User: A proline in a target loop lies against this nanobody's CDR2. What are the two molecules?

The target sequence is GIPLKRLYDFNRVFEHHGQVRLGMMRHLYVVVDGSRTMEDQDLKPNRLTCTLKLLEYFVEEYFDQNPISQIGIIVTKSKRAEKLTELSGNPRKHIASLKKAVDMTCHGEPSLYNSLSIAMQTLKLVFYIYYL

The starting binder is QVKLEESGGGLVQAGRSLRLSCAASEHLSSDYNMGWFRQAPGKERESVAVINASGSRTSYADSVKGRFTISRDNAKKTLYLQMNSLKPEDTAVYYCAARHVDDPFDLSWGQGTQVTVSS

Here is the predicted structure of the unmutated complex.
């Protein structure tokens, strides 16, 4: 499907008086739709493979602009969500996992709720979510 | 585990330059992204400039682009910030930070160095 960007900015509350924002040290979670419709071939070779290849380029560009931040990648299918990569500032780890992910089976329906639950379990700091 | 110590701050007239240094302990490896941050009185700490572990990529806050240059010397385990054309609004405590590329919780801060820019 068409990628949907969704941006969430959650600030950590510190012990004294309020929130501290770290700026360029933010965490980004990218949610990849792995549901059944992503095997459709209206984009070649299919929607999933096209999305994953675009995400490889996005990861490299993101770290060029945000070298001290970190990315985590989540896949959602069959009304579940699971981590494809752990939160990391190492773009090579993400790219290697994305290259392997082109062989995944598309299945069922996505769950944004379960995807957000995984992201929130990992971080109590500012993070962003991109849905692709 | 990484210890960071800033130096080079001080009082300087607007339009002049300063160079900040951040010395890192022996625990710093080639797997740390680094950056300079600043905090003015009554304001939140903000990112100024960041540099990736290899030194090949940098990013700057819009307010400092073209005036500040971040660099690092991995052999000396030292981070630099060259601050040219200083303005009164650059007045702040400047902090060095280092964060491990694969461990988001391995984040270290220096104690800060004061930069004061007078008219």
């Amino acid at each position: 499907g068409i990628p949907l960007k969704r941006l969430y900015d959650f600030n950590r509350v510190f012990e004294h008086h309020g929130q501290v924002r770290l700026g360029m040290m933010r965490h980004l979670y990218v949610v990849v739709d792995g549901s059944r419709t992503m095997e459709d071939q209206d984009l070649k070779p299919n929607r999933l493979t096209c999305t994953l290849k675009l995400l490889e380029y996005f990861v490299e560009e993101y770290f060029d602009q945000n070298p001290i931040s970190q990315i985590g990648i989540i896949v959602t299918k069959s009304k579940r969500a699971e981590k494809l990569t752990e939160l990391s500032g190492n773009p090579r780890k993400h790219i290697a996992s994305l290259k392997k992910a082109v062989d995944m089976t598309c299945h069922g329906e996505p769950s944004l709720y379960n995807s957000l639950s995984i992201a929130m379990q990992t971080l109590k700091l500012v993070f962003y979510i991109y849905y692709l | 585990q990484v210890k960071l110590e800033e130096s080079g701050g001080g009082l300087v007239q607007a339009g002049r330059s300063l160079r900040l240094s951040c010395a890192a302990s022996e625990h710093l490896s080639s797997d740390y992204n680094m950056g300079w941050f600043r905090q003015a009185p009554g304001k939140e700490r903000e990112s100024v400039a960041v540099i990736n572990a290899s030194g090949s990529r940098t990013s700057y806050a819009d307010s400092v682009k073209g005036r500040f240059t971040i660099s690092r010397d991995n052999a000396k385990k030292t981070l630099y910030l060259q601050m040219n054309s200083l303005k009164p609004e650059d007045t702040a405590v400047y902090y060095c930070a280092a964060r491990h590329v694969d461990d988001p919780f391995d984040l270290s801060w220096g104690q800060g160095t004061q930069v004061t820019v007078s008219s």

Advisor: The target is an Ssl1-like domain-containing protein from Eumetazoa, possibly just one domain, and that proline is P67. Numbering is sequential along each chain, with no antibody scheme. Every structure and outcome here comes from computation, not measurement. Each candidate is compared with the working design, the best so far.

User: Binder V50, in CDR2, rests against target M24, P67 and I68. Does V50L weaken or strengthen the grip?

Advisor: It weakens the predicted grip, and the candidate has no reliable placement on the target. Leucine is just as hydrophobic but reaches farther, so it may crowd a snug spot.

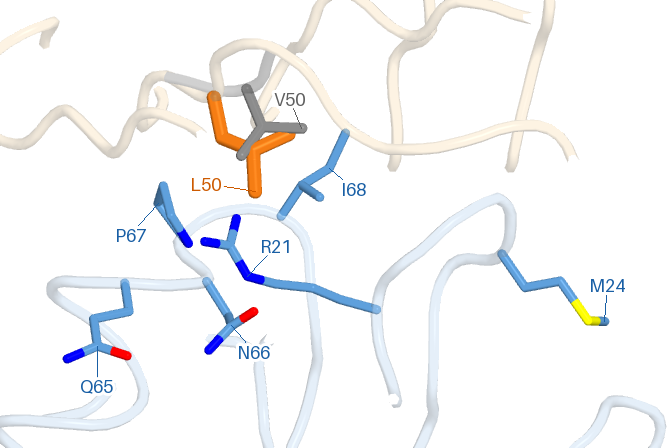
V50L near target M24, P67 and I68, with the old side chain gray, the new one orange and target residues blue. Throughout, dashed lines are the polar contacts of just the one model drawn; some don't hold up in repeat predictions, and the text doesn't count them.

User: Binder N33, in CDR1, hydrogen-bonds to target P67's backbone and contacts I68. What is your verdict on N33W?

Advisor: Unfavourable; predicted binding goes down, and the pose becomes uncertain. A bulky indole probably struggles to fit so near the target loop.

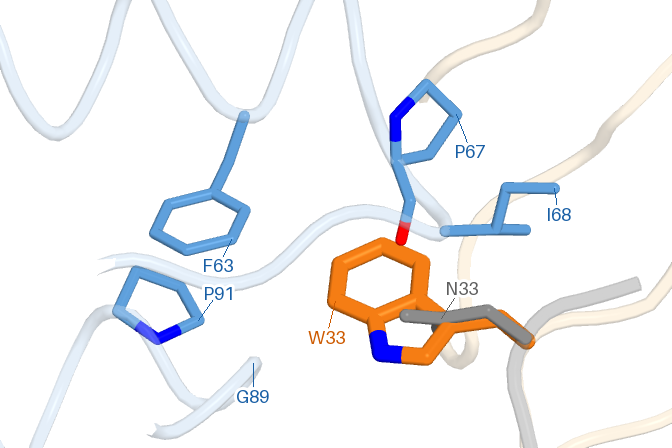
N33W near target P67, I68 and G89.

User: Binder P104, in CDR3, sits against target Q70 and L87. Explain what P104I does.

Advisor: It impairs modelled binding, leaving no trustworthy pose. Proline restricts the backbone, so isoleucine may loosen a useful bend in CDR3.

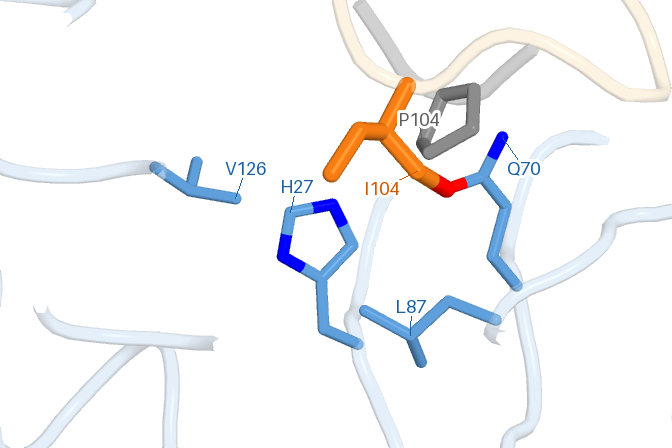
P104I near target Q70 and L87.

User: Besides V50's contacts, binder R57 forms a salt bridge with target D64, and V101's backbone hydrogen-bonds to target S88 and G89. Do V50F, R57Y and V101I together help or harm?

Advisor: They harm predicted binding, and no clear pose emerges. Phenylalanine could crowd position 50, and tyrosine cannot make the salt bridge, but their effects are not separable.

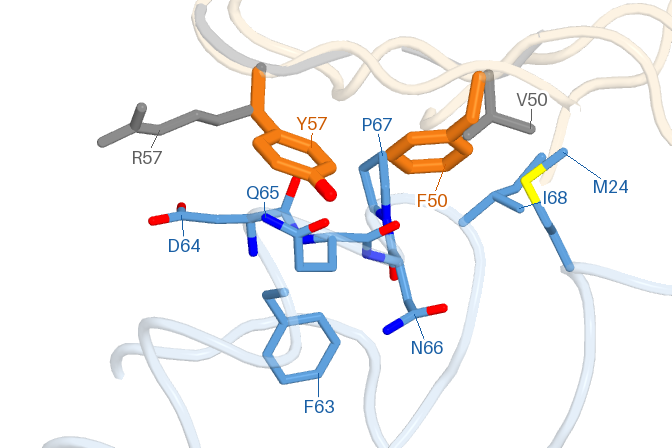
V50F and R57Y laid onto the earlier pose, near target M24, D64 and P67.

User: Binder N33 and V101 meet the target loops around P67 and G89, while M34 only grazes I68. Any penalty from N33V, M34L and V101Y?

Advisor: Yes, a predicted penalty, with the binder's placement unresolved. Valine gives up asparagine's hydrogen bond and tyrosine adds bulk, though any of these substitutions could be responsible. The starting binder remains the working design.

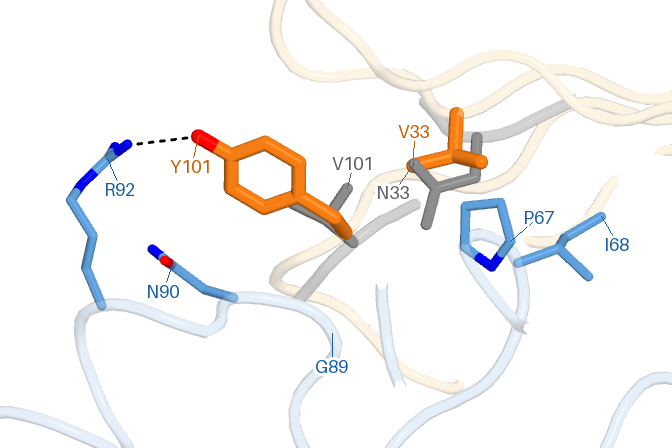
V101Y and N33V near target P67, I68, G89 and N90.

User: Binder S59, in CDR2, hydrogen-bonds to target Q65's backbone and contacts P67; F105, in CDR3, brushes target T122. How would you classify S59Q with F105Y?

Advisor: Affinity-enhancing in the prediction, so both enter the working design. Q59 lies against target M24 and P67, while Y105 hydrogen-bonds to target L123's backbone and leans on L125. Binder R57 also reaches P67, although S47, V50 and R99 lose some contact. Tyrosine's hydroxyl plausibly anchors a previously loose ring, but glutamine may contribute too.

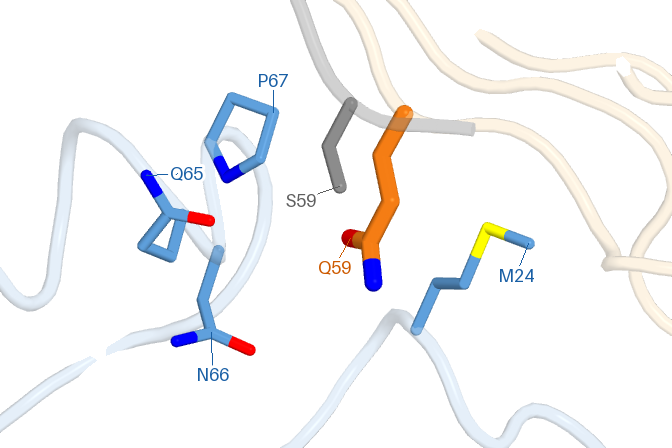
S59Q near target M24, Q65 and P67.

User: Binder N52, in CDR2, presses on target P67. Does N52D strengthen or weaken the hold?

Advisor: It weakens the modelled hold. D52 only skims target P67 and I68. The shape is similar, so the likely cost is a charge beside nonpolar side chains.

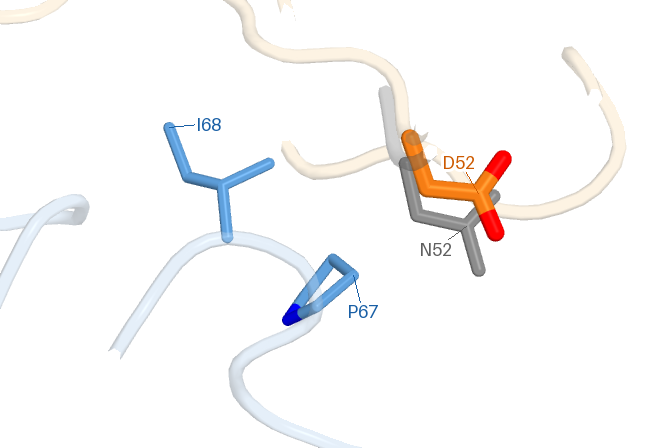
N52D beside target P67 and I68.

User: In CDR3, binder R99 contacts target M25 and Q70 and hydrogen-bonds to H27 and I68's backbone; L107 touches target M25. What verdict do R99T and L107E get, combined with N52D?

Advisor: Very unfavourable; predicted binding falls sharply, without a dependable pose. N52D already costs something alone, and threonine probably cannot span arginine's contacts. The share due to L107E is unknown.

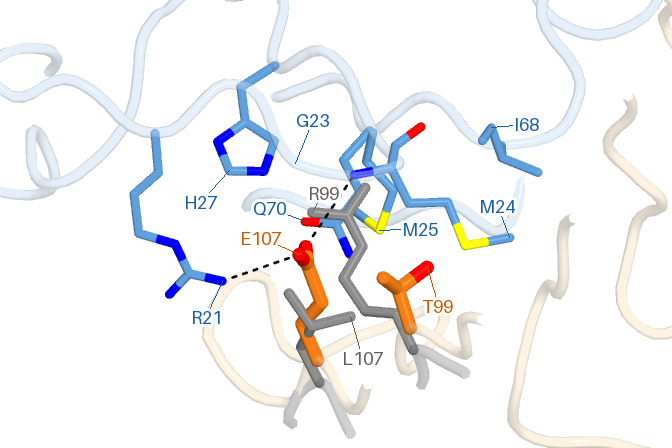
R99T and L107E near target M25, H27, I68 and Q70.

User: Binder N52 rests on target P67, which T58 barely reaches. What do N52S and T58S do?

Advisor: They severely impair computed binding, and the pose is uncertain. Shortening position 52 may remove support for P67, but these modest contacts don't explain so large a drop.

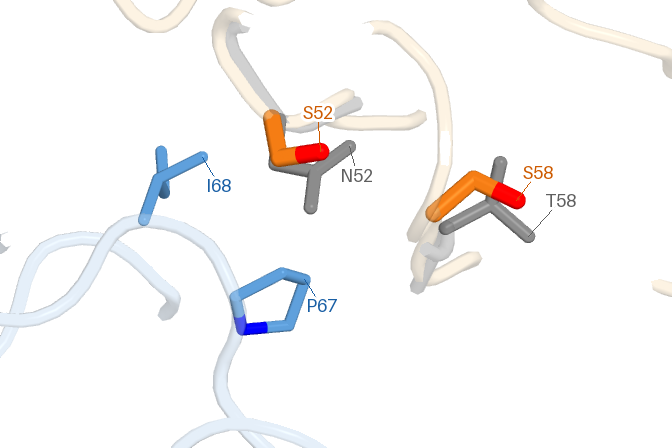
N52S and T58S near target P67 and I68.

User: Binder I51 grazes target I68, N52 meets P67, and P104 now contacts target Q70 and L125. Plainly, do I51D, N52L and P104N help or harm?

Advisor: They do great harm to predicted binding, and no credible pose remains. Position 51 usually faces a nanobody's core, where aspartate could disturb folding. Losing N52 or the proline may add to that.

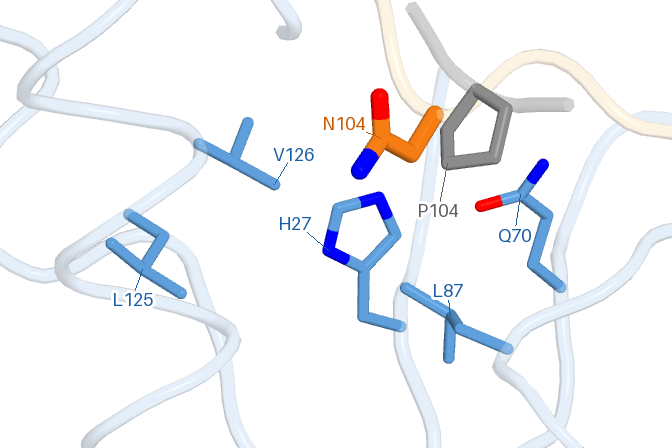
P104N near target Q70, L87 and L125.

User: In the working design, binder N33 lies against target I68. Is there a penalty for N33G?

Advisor: None; it is a predicted bonus, and G33 is carried forward. Glycine hardly touches I68, but binder V50 regains target P67, R99 regains H27 and W109 meets M25, while R57 slips off P67. Removing the side chain may let neighbours settle closer, consistent with the poorer tryptophan and valine candidates.

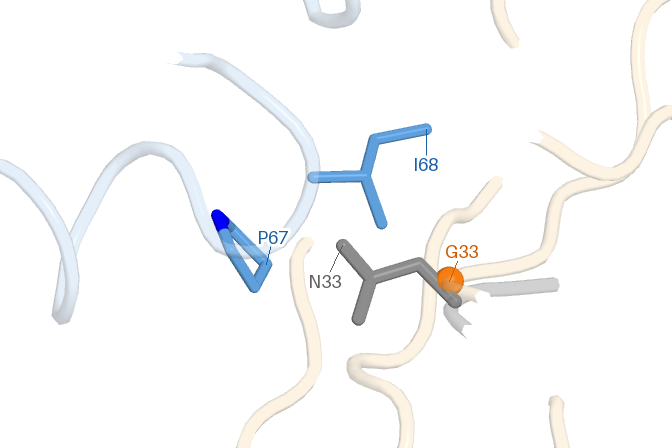
N33G beside target P67 and I68.

User: Binder S29, in CDR1, has no lasting target contact. R99 engages target M25, H27, I68 and Q70, and L107 touches M25. Classify S29F, R99F and L107E together.

Advisor: Predicted to enhance affinity, so they all join the working design. F99 nestles against target L22, R26 and I68, E107 just brushes R26, and F29 makes no steady contact. Binder Q59 gains a hydrogen bond to target D64's backbone and R57 returns to P67, while F37, S47 and H100 give up contacts. The ring plausibly suits those hydrophobic residues and R26's long side chain, though its effect isn't isolated.

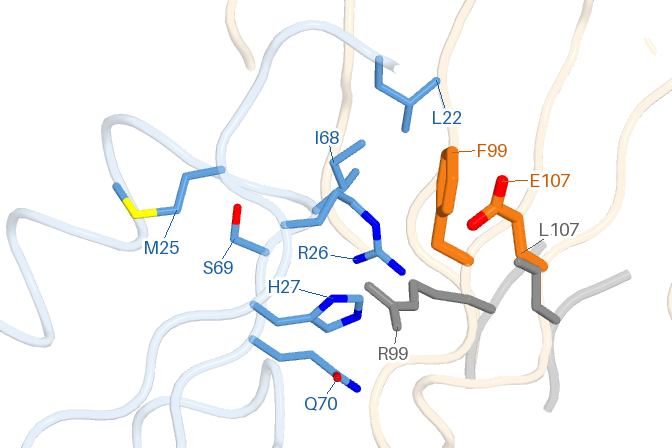
R99F and L107E near target L22, M25, R26 and I68.

User: Binder Q59 now hydrogen-bonds to target D64's backbone and contacts Q65 and P67. F99 covers target L22, R26 and I68, and Y105 holds L123 and L125. Do Q59S, F99L and Y105L loosen or tighten the grip?

Advisor: They greatly loosen the predicted grip. S59 bonds to Q65's backbone instead and still touches P67, L99 keeps only R26, and L105 keeps L125 without the hydrogen bond. Binder R57 loses P67, while H100 recovers a backbone bond to target Q70. The smaller side chains probably leave gaps, though none can be blamed alone.

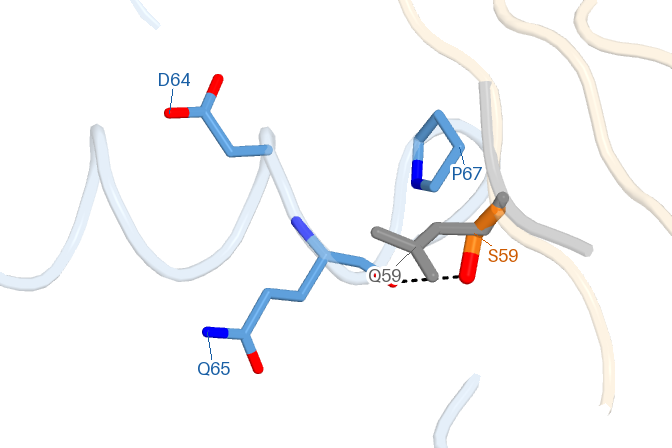
Q59S near target D64, Q65 and P67.

User: With binder F99 against target L22, R26 and I68, what is the verdict on F99D alone?

Advisor: Strongly unfavourable; modelled binding plunges and the pose is unresolved. Despite R26's positive charge, a short carboxylate seems a poor replacement for a broad ring beside leucine and isoleucine.

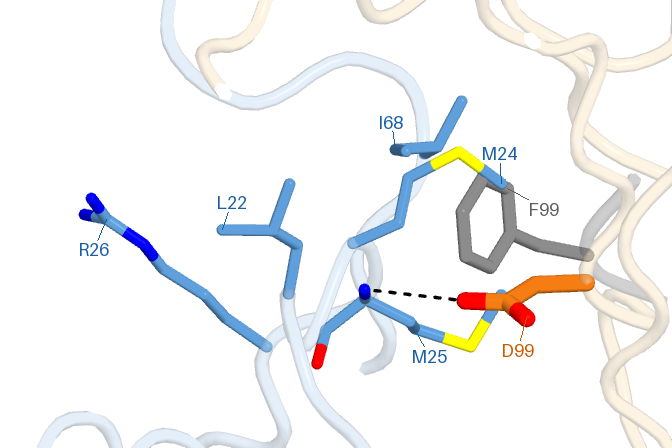
F99D near target L22, R26 and I68.

User: Binder T58 skims target D64 and P67, while H100 and D103 graze target Q70. Explain the effect of T58R, H100L and D103W.

Advisor: They badly impair predicted binding, leaving no convincing pose. Such faint contacts don't account for that; the original residues may help shape the binder's loops.

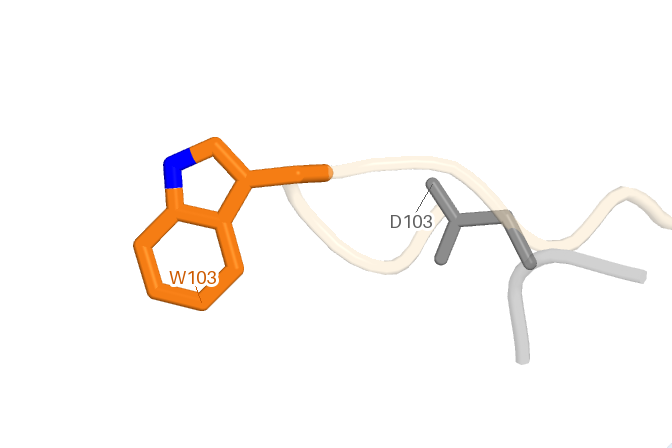
D103W laid onto the earlier pose, with no target residue close enough to be drawn.

User: Which design is best overall?

Advisor: The one carrying S29F, N33G, S59Q, R99F, F105Y and L107E. Its interface is confidently modelled, and it is predicted to bind far better than the starting binder.

Its sequence is QVKLEESGGGLVQAGRSLRLSCAASEHLFSDYGMGWFRQAPGKERESVAVINASGSRTQYADSVKGRFTISRDNAKKTLYLQMNSLKPEDTAVYYCAAFHVDDPYDESWGQGTQVTVSS

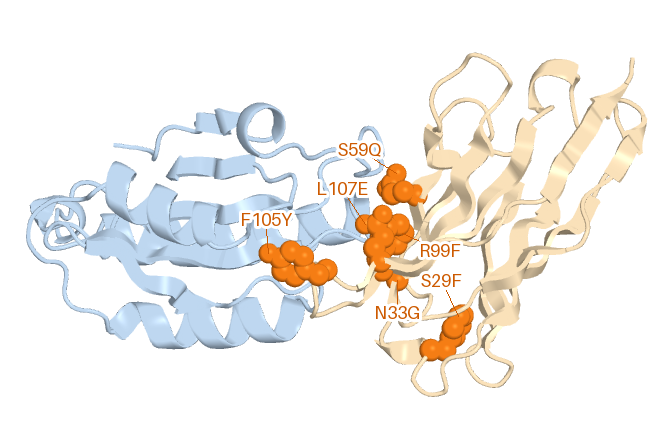
The final complex, with the target pale blue, the binder pale orange and side chains that differ from the start as orange spheres.

User: So what does this target want from a binder?

Advisor: Around target P67 and I68, the predictions favor a close fit: compact valine at binder position 50, neutral asparagine at 52 and glycine at 33. Binder R57 supplies positive charge for target E60 and D64, and Q59 reaches D64's backbone.

In CDR3, they favor phenylalanine at 99 against target L22, R26 and I68, proline at 104 against L87 and L125, and tyrosine at 105 to bond with L123's backbone. Binder V101's backbone bonds to target Q70 and G89, and D102, never varied, pairs with target K93. Framework F37 and W109 also cover target L22. The evidence for Q59, Y105, F29 and E107 comes only from combined substitutions.

The predictions argue against bulk at binder positions 33 and 50, aspartate at 52 or 99, and replacing P104. They also suggest caution with lightly touching residues, which may be holding the loops in shape.